Mutating a minibinder against a Rhodobacterales protein

The target is an N-acetyltransferase domain-containing protein from Rhodobacterales.

Target sequence: MTVDYYAVAEATWRSASSQTLGGFVVRNGAGGGKRVSAATLDAPLEHTEIAVAQAEMIAIQQSPLFMIRDGENDLDIALGAFGYTVIDPVTIYVSDVESLTESLPRLTCFSMFPPLAIMTEIWADAGIGPERIAVMERVTAPKTTLLGRANNHAAGVAFVGIHEKTAMLHALEVKQSLRRQGVALNIMRAAANWAQDHGAERLSIIVTQANKGGNALYTSLGMKPVGHYHYRILAPKRA

Starting binder sequence: VEKQFKKIDREGKKLEKKAGGNKKLVREFERVLKAFKRAFKRAEGNPKRMAQLEQAFDDAAEQFMERAERAKR

Here is the predicted structure of the unmutated complex.
């Protein structure tokens, strides 16, 4: 059985609502970012109407945005012809959870939900505001937030959810002043430990290709690329 | 909103004539027209969304007219 990492992302990072229109799943992200606001293909391309999905996204005050998954080249071409530009190509990485688990020293990382106030401050400093925190609250799958520490300070945060036997980590952020001290690595270890304790067999993560540090970290941990996507966005025309 | 609905109906008739019996293209456009009518109704009272929808509709209609011309060749 092949894991559908796009379904894992959908289950572990939730839009406010969705509906099928014009052969697309159109999402209301409620300000929660691209991953929960993008429309995705839900029918053969020849049975779709891009303009229908676009009209709905405008009606709910979202920039028209599509996620283009592996194998959807014809949609990608059609959106380009429709005036949409590519942004934020990403790589999906996975590892067996057993390859990543490791006992951590006491007080290195903590798991809890809801997140502590200090954790929401770390996210806010990274530009992740309450609308993206609300994404976490909407997840009904098994979930946690993780707090990583360095030098006796709160240093980094992440969210983890599990769909079936695959965990996915989201919103990994490390305070800029505390980087290069192994906080992200410790959070990855804590995520794997938590995921294994909750029955997951795999840990996955989505990262933009532009994020050199993240990509280097996941590669160094032996994680393998298993999927890609990018967005197609239509910028508002000037009045 | 009734102003926008009248424009939508006019563009629908225009494409129907231009499409020259291409029933598939006409039906596709009819689904688009219906979606825009619904969107305009939901955006009523919001001038920014109304303007964005008007531009999006004009763009979509233009693309359909070009497709209708291309199909005649």
């Amino acid at each position: 059985m092949t894991v559908d990492y796009y379904a894992v992302a959908e289950a572990t990072w939730r839009s406010a609502s969705s509906q099928t229109l014009g052969g697309f799943v159109v999402r209301n992200g409620a300000g929660g970012g691209k991953r929960v606001s993008a429309a995705t293909l839900d029918a053969p391309l020849e049975h779709t109407e891009i303009a229908v999905a676009q009209a709905e996204m405008i009606a709910i005050q979202q920039s028209p945005l599509f996620m283009i998954r592996d194998g959807e080249n014809d949609l990608d071409i059609a959106l380009g012809a429709f005036g949409y530009t590519v942004i934020d190509p990403v790589t999906i990485y996975v590892s067996d959870v057993e390859s990543l688990t490791e006992s951590l020293p006491r007080l290195t990382c903590f798991s809890m939900f809801p997140p502590l106030a200090i954790m929401t401050e770390i996210w806010a400093d990274a530009g992740i505001g309450p609308e993206r925190i609300a994404v976490m609250e909407r997840v009904t799958a098994p979930k946690t937030t993780l707090l990583g520490r360095a030098n006796n300070h709160a240093a980094g945060v992440a969210f983890v959810g599990i769909h079936e036997k695959t965990a996915m980590l989201h919103a990994l952020e490390v305070k800029q002043s505390l980087r290069r001290q192994g906080v992200a690595l410790n959070i990855m270890r804590a995520a794997a430990n938590w995921a294994q304790d909750h029955g997951a067999e795999r840990l996955s993560i989505i990262v933009t290709q532009a994020n050199k540090g993240g990509n280097a970290l996941y590669t160094s941990l032996g994680m393998k690329p298993v999927g890609h996507y990018h967005y197609r966005i239509l910028a508002p025309k000037r009045a | 909103v009734e102003k926008q609905f009248k424009k939508i109906d006019r563009e629908g008739k225009k494409l129907e004539k231009k499409a020259g019996g291409n029933k598939k293209l006409v039906r596709e456009f009819e689904r688009v027209l219906k979606a825009f009518k619904r969107a305009f109704k939901r955006a009523e009272g919001n001038p920014k969304r109304m303007a964005q929808l008007e531009q999006a509709f004009d763009d979509a209609a233009e693309q359909f007219m070009e497709r209708a011309e291309r199909a005649k060749r």

Every structure here is a prediction, and every verdict on binding is computed from those structures rather than measured.

What happens if the first round makes L53F, putting an aromatic ring on the binder's third helix? The mutation is predicted to be very harmful. In the starting design, our baseline, L53 rests against A55 and I58 on a target helix, whereas the phenylalanine variant cannot be placed on the target with confidence. Both side chains are hydrophobic, so the likely trouble is shape: a broad, rigid ring may not fit where leucine does. The baseline keeps L53.

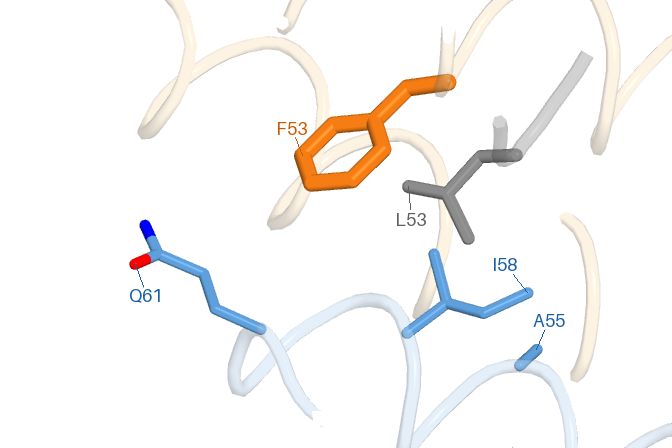
L53F beside target A55, I58 and Q61, with the old side chain in gray, the new one in orange and target residues in blue. The close-ups each come from a single predicted structure, whose polar contacts are dashed; the text follows the consensus of the predictions, so the two can differ.

How does the binder fare with R38E on its second helix and L53R and Q63M on its third? This combination is predicted to be severely harmful. In the baseline, R38 forms a salt bridge with target E56, L53 covers target A55 and I58, and Q63 leans on target F82. The variant has no dependable binding pose. Facing one glutamate with another could cause repulsion, and burying arginine against nonpolar residues is usually costly, but this round cannot apportion the blame. None of the three is kept.

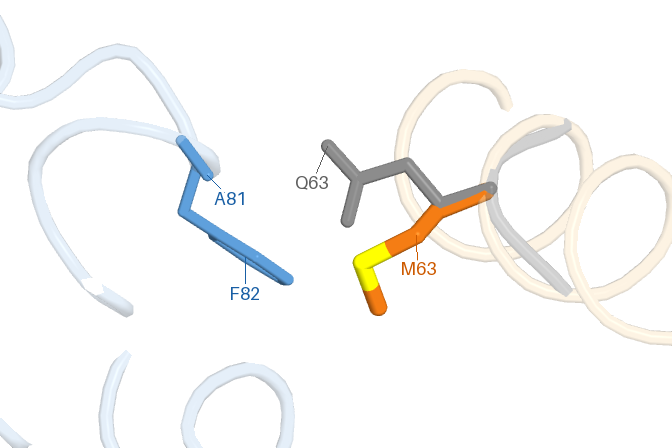
Q63M near target A81 and F82, with the variant overlaid on the baseline pose.

Suppose we combine R42V on the second helix with R49M and L53I on the third: what follows? Great harm is predicted, and the baseline stands. Binder R42 pairs with target E56, while binder R49 lies against target A59 and Q61 and donates a hydrogen bond to the A59 backbone. Valine and methionine cannot reproduce those polar interactions, and isoleucine shifts the branch of the side chain facing target A55 and I58. Any of these could matter, and the variant's placement is too uncertain to say which.

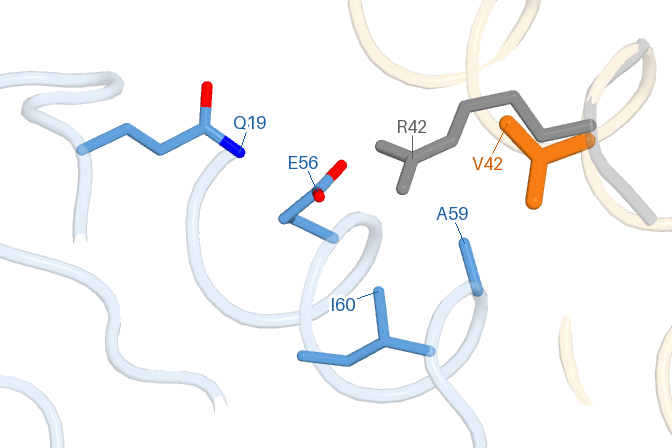
R42V superimposed on the baseline pose, with target Q19, E56, A59 and I60.

What about R31E and A39M on the second helix, together with N46H in the loop after it? The set is predicted to be highly harmful. No reliable complex emerges, so we reason from the baseline, where R31 forms a salt bridge with target E49, A39 sits against target A55, and N46 only grazes target Q61. The charge reversal may repel E49, and methionine may need more room than alanine leaves. All three mutations are dropped.

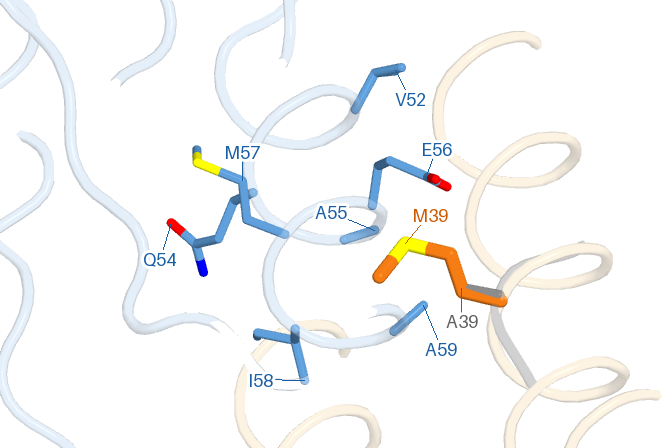
A39M set on the baseline pose, beside target V52 and the stretch from Q54 to A59.

How would L53Y do on its own? It is predicted to be very harmful. Leucine's contact with target A55 and I58 gives way to a model with no trustworthy pose. Tyrosine offers a hydroxyl that phenylalanine lacks, yet both single mutations fare badly, which suggests that the ring they share is a poor fit for this patch. Leucine stays.

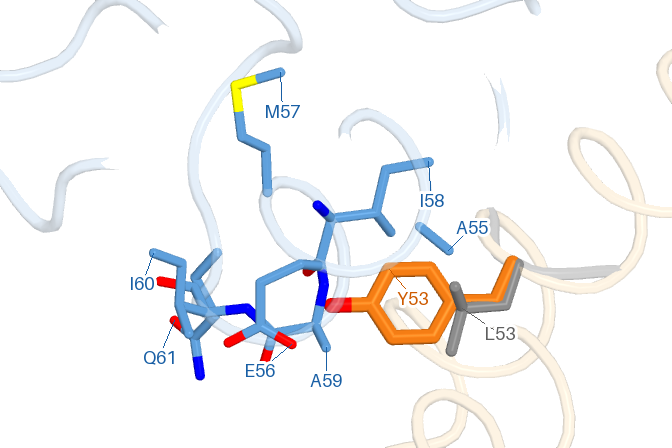
L53Y overlaid on the baseline pose, alongside target residues A55 through Q61.

And if the only mutation is A39L, on the second helix? The prediction is that it is strongly harmful. Binder A39 meets target A55, methyl against methyl, and with leucine there the binder finds no convincing position. Two alanines let helices approach closely, so a larger side chain probably holds them apart. That would also fit the earlier round containing A39M. The baseline retains alanine.

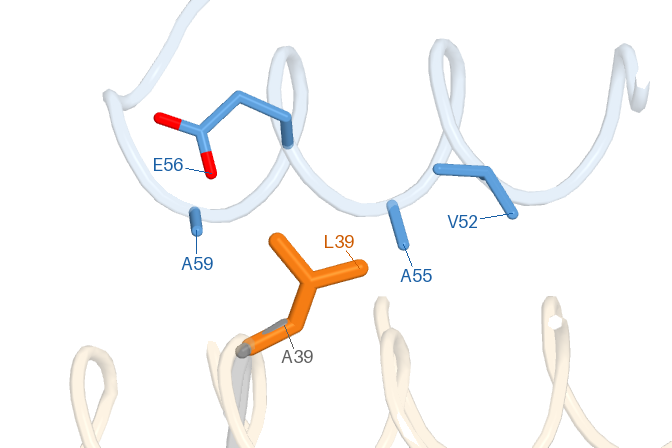
A39L placed on the baseline pose, among target V52, A55, E56 and A59.

What should we expect from A35R on the second helix, with D59M and A60R on the third? Together they are predicted to be severely harmful. Baseline A35 nestles against target V52, D59 forms a salt bridge with target K237, and A60 just reaches target A51. The variant yields no credible arrangement. Two long, charged side chains may crowd the interface, and methionine gives up a charge pair, though these effects cannot be separated. The baseline is unchanged.

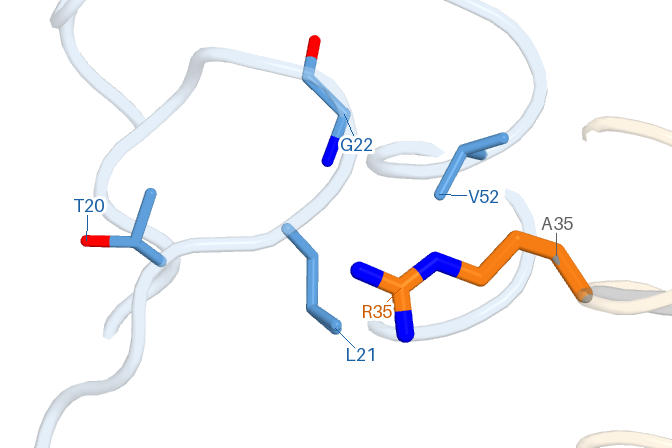
A35R on the baseline pose, with target T20, L21, G22 and V52.

What does R49V do, near the start of the binder's third helix? It is predicted to be very helpful. Arginine lay against target A59 and Q61 and made a hydrogen bond to the A59 backbone. Valine loses that bond, keeps the contact with Q61 and now meets target I58. A plausible reading is that a compact hydrophobic group against isoleucine is worth more than a hydrogen bond from a long, flexible side chain. R49V is carried forward into the new baseline.

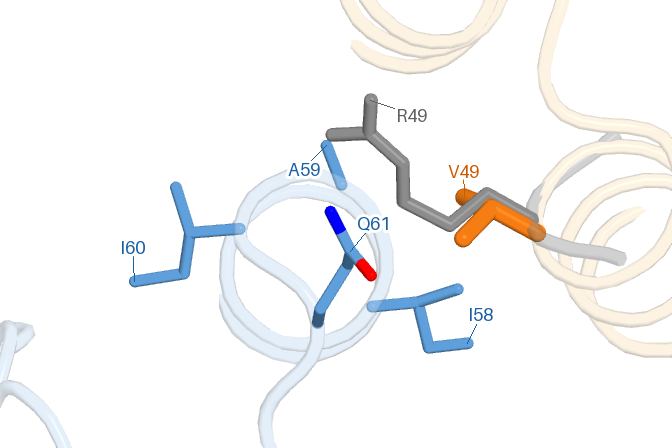
R49V with target I58, A59, I60 and Q61.

From this baseline, what comes of V32M on the second helix? This mutation is predicted to be highly harmful. Valine touches both E49 and A51 of the target, while methionine retains only A51. Although methionine is longer, it is unbranched and flexible, and it may cover this spot less well than valine's two methyl groups held close to the backbone. V32 remains.

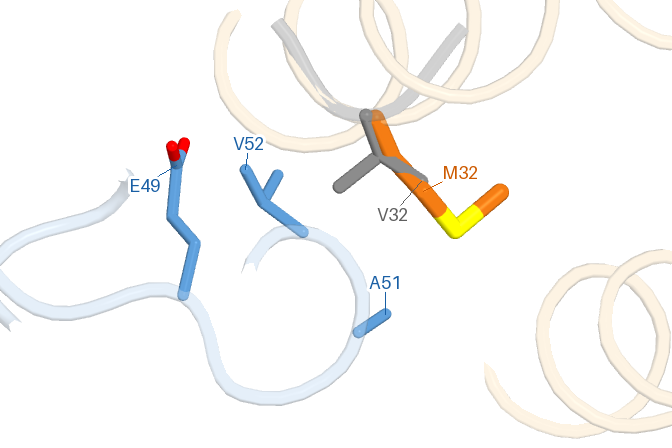
V32M next to target E49, A51 and V52.

How about V32T at the same position? Threonine is predicted to be harmful, though less so than methionine. Valine's close fit against target E49 and A51 loosens to glancing contacts with target E49, A51 and V52. Threonine has nearly the same shape but trades a methyl for a hydroxyl, so nonpolar character seems to count along with branching. The baseline keeps valine.

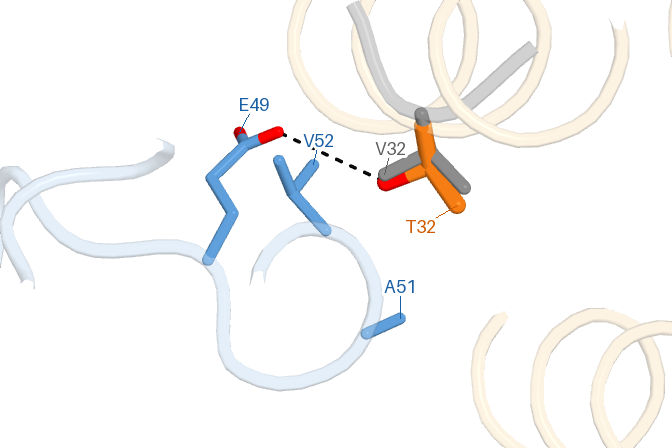
V32T facing target E49, A51 and V52.

What if the second helix takes F36L, A39S and R42I at once? The trio is predicted to be very harmful, and it is set aside. In the baseline, F36 spreads across target A51 and A55, A39 also meets A55, and R42 pairs with target E56. The variant has no well-defined pose. Leucine offers less surface than the ring, serine brings a hydroxyl to a nonpolar contact, and isoleucine cannot make a salt bridge, so each is a possible cause.

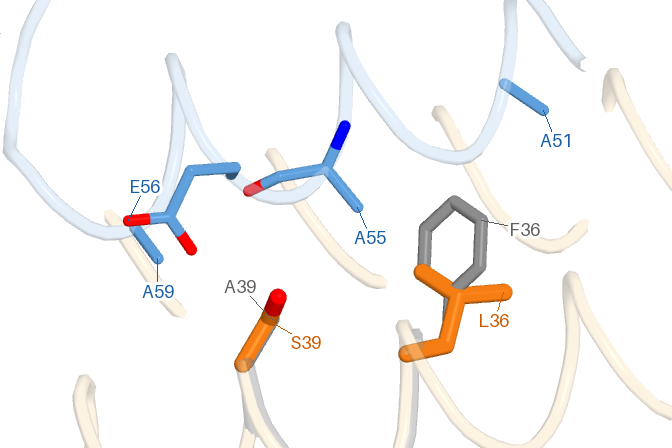
A39S and F36L overlaid on the baseline pose, with target A51, A55, E56 and A59.

Where do R31H and R42H on the second helix, plus D59Y on the third, leave the design? They are predicted to be strongly harmful as a group. Each original residue makes a salt bridge: R31 with target E49, R42 with target E56, and D59 with target K237. Histidine is mostly uncharged at neutral pH, as is tyrosine, and the variant cannot be positioned reliably. The charge pairs may well matter collectively, but no single one is tested here. The baseline holds.

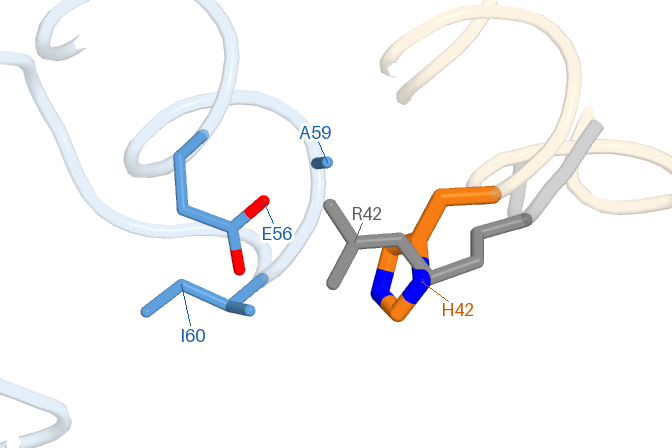
R42H near target E56, A59 and I60.

What is the effect of R73Q, at the binder's C-terminus? It is predicted to be harmless, leaving the design about level with the baseline. Neither arginine nor glutamine makes lasting contact with the target from this position, which presumably explains why losing the charge matters so little. The mutation is not adopted.

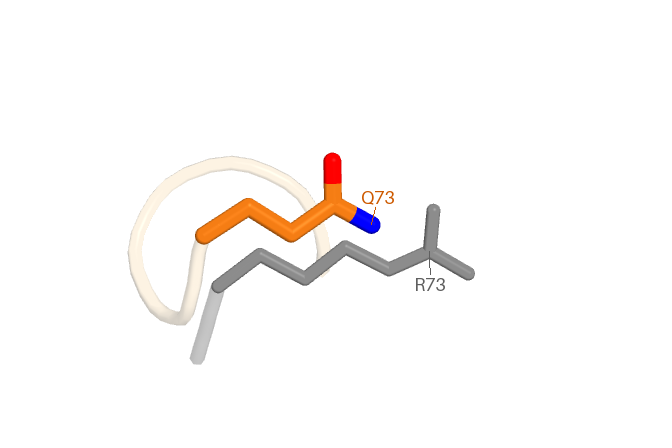
R73Q, with no target residue near enough to be shown.

How does the third helix take Q52M, L53M and A56L together? This round is predicted to be severely harmful. Binder Q52 only brushes target I58, and binder A56 lightly touches target Q54 and I58, while L53 sits firmly on target A55 and I58. After the mutations, the binding geometry is unresolved. Methionine may fit less well than leucine at 53, or the added bulk at 56 may crowd the target helix, since a light contact need not mean spare room. None is retained.

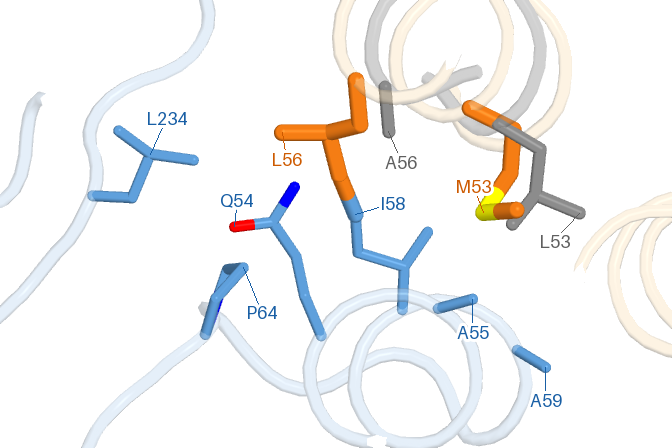
L53M and A56L amid target Q54, A55, I58, A59, P64 and L234.

What happens when Q55N shortens a side chain on the third helix by one carbon? The change is predicted to be harmless. Glutamine lies against K237 in a target loop, and asparagine scarcely reaches it. Since the contact fades with little consequence, it probably contributes little. The baseline continues with Q55.

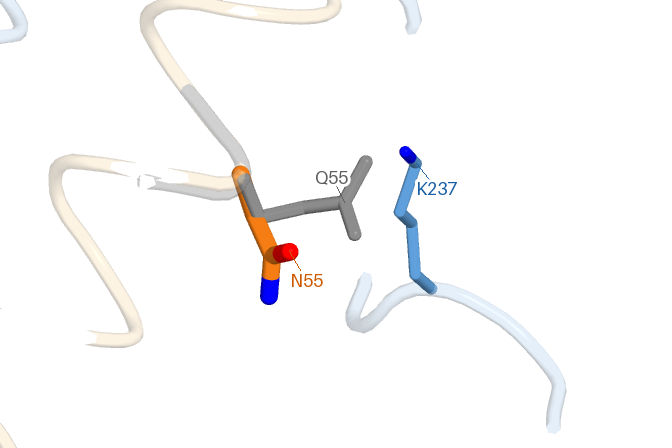
Q55N beside target K237.

And Q63L, farther along that helix? This too is predicted to be harmless, with no clear gain. Glutamine and leucine both rest against target F82. Leucine might seem the more natural partner for an aromatic ring, but glutamine's methylene groups can also lie against one, and the site appears to accept either. Q63 stays in the baseline.

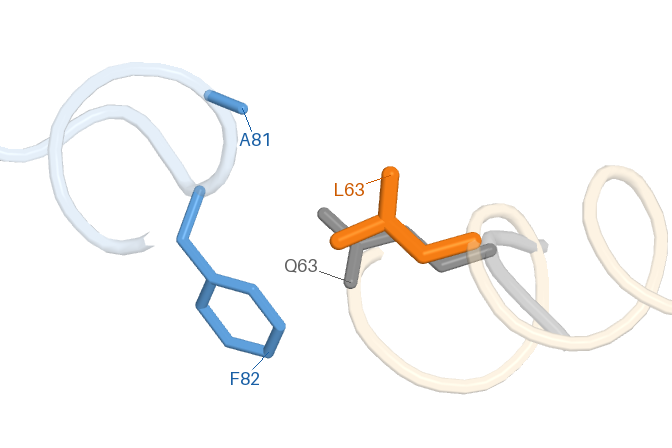
Q63L with target A81 and F82.

What would you expect of V32A, back on the second helix? Alanine is predicted to be very harmful here. Where valine fits against target E49 and A51, alanine loses E49 and only skims target A51 and V52. With the methionine and threonine rounds, this suggests a close match to valine: longer, smaller and more polar replacements all do worse, and the one that preserves its shape suffers least. V32 is kept.

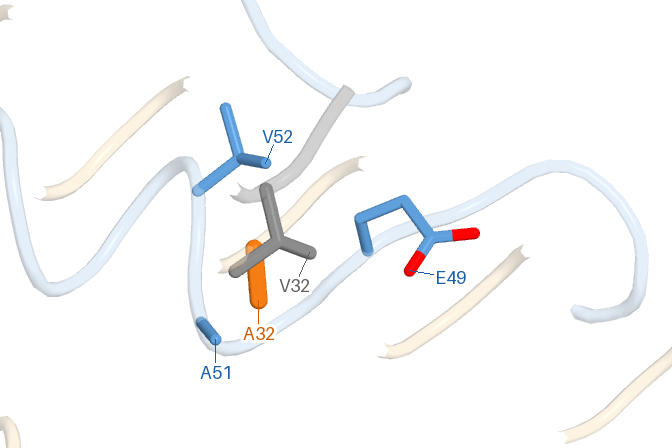
V32A opposite target E49, A51 and V52.

What comes of K13R on the first helix, combined with F64Y and R67A on the third? The combination is predicted to be helpful. Binder positions 13 and 67 have no persistent contact with the target before or after. F64 has none either, while the new tyrosine just grazes target E49. So faint a contact does not explain the gain, and no one mutation can take the credit. All three join the baseline.

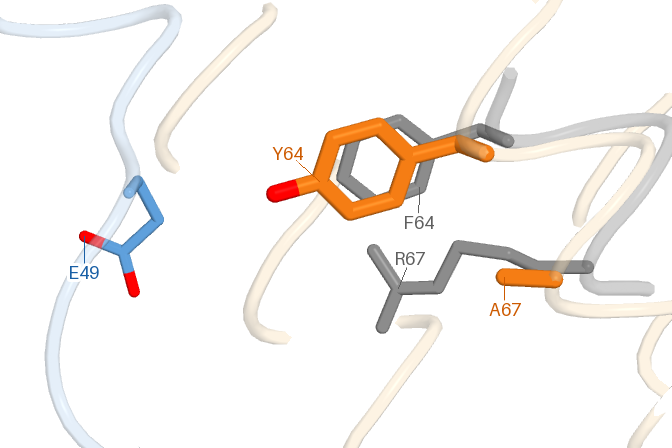
F64Y and R67A, shown with target E49.

The best design overall therefore carries K13R, R49V, F64Y and R67A. It is predicted to bind far better than the starting design, and its interface is modelled with confidence.

Final binder sequence: VEKQFKKIDREGRKLEKKAGGNKKLVREFERVLKAFKRAFKRAEGNPKVMAQLEQAFDDAAEQYMEAAERAKR

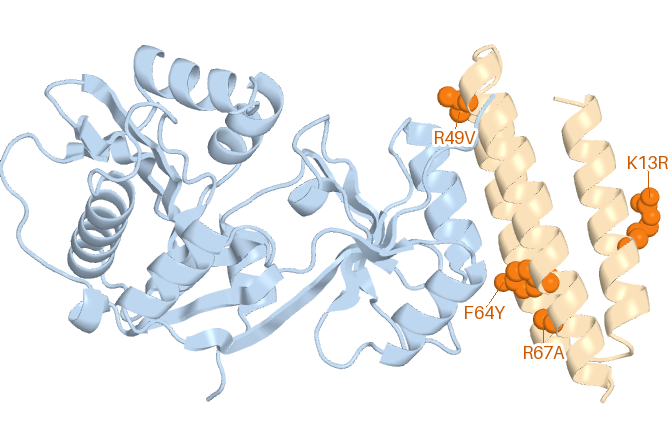
The whole final complex, with the target in pale blue, the binder in pale orange and side chains that differ from the start as orange spheres.

What, then, does this target want from a binder? The predictions favor closely fitted nonpolar side chains along the target helix bearing A51, V52, A55 and I58. From the binder's second helix, V32 meets target E49 and A51, A35 meets target V52, and F36 spans target A51 and A55. From the third, L53 covers target A55 and I58, and V49 reaches target I58 and Q61. Single mutations support valine at binder positions 32 and 49, leucine over an aromatic ring at 53, and alanine over leucine at 39, although A39 is not among the final design's main contacts.

Around that core, the predictions favor keeping binder R31 and R42 opposite target E49 and E56, though these arginines, like A35 and F36, were changed only in combinations. Binder positions 55 and 63, against target K237 and F82, are more forgiving and accept asparagine and leucine respectively. R13, Y64 and A67 are favored only as a set. What the predictions chiefly advise against in the binder is added bulk at 39 or 53, a longer, smaller or more polar residue at 32, and giving up several salt bridges at once.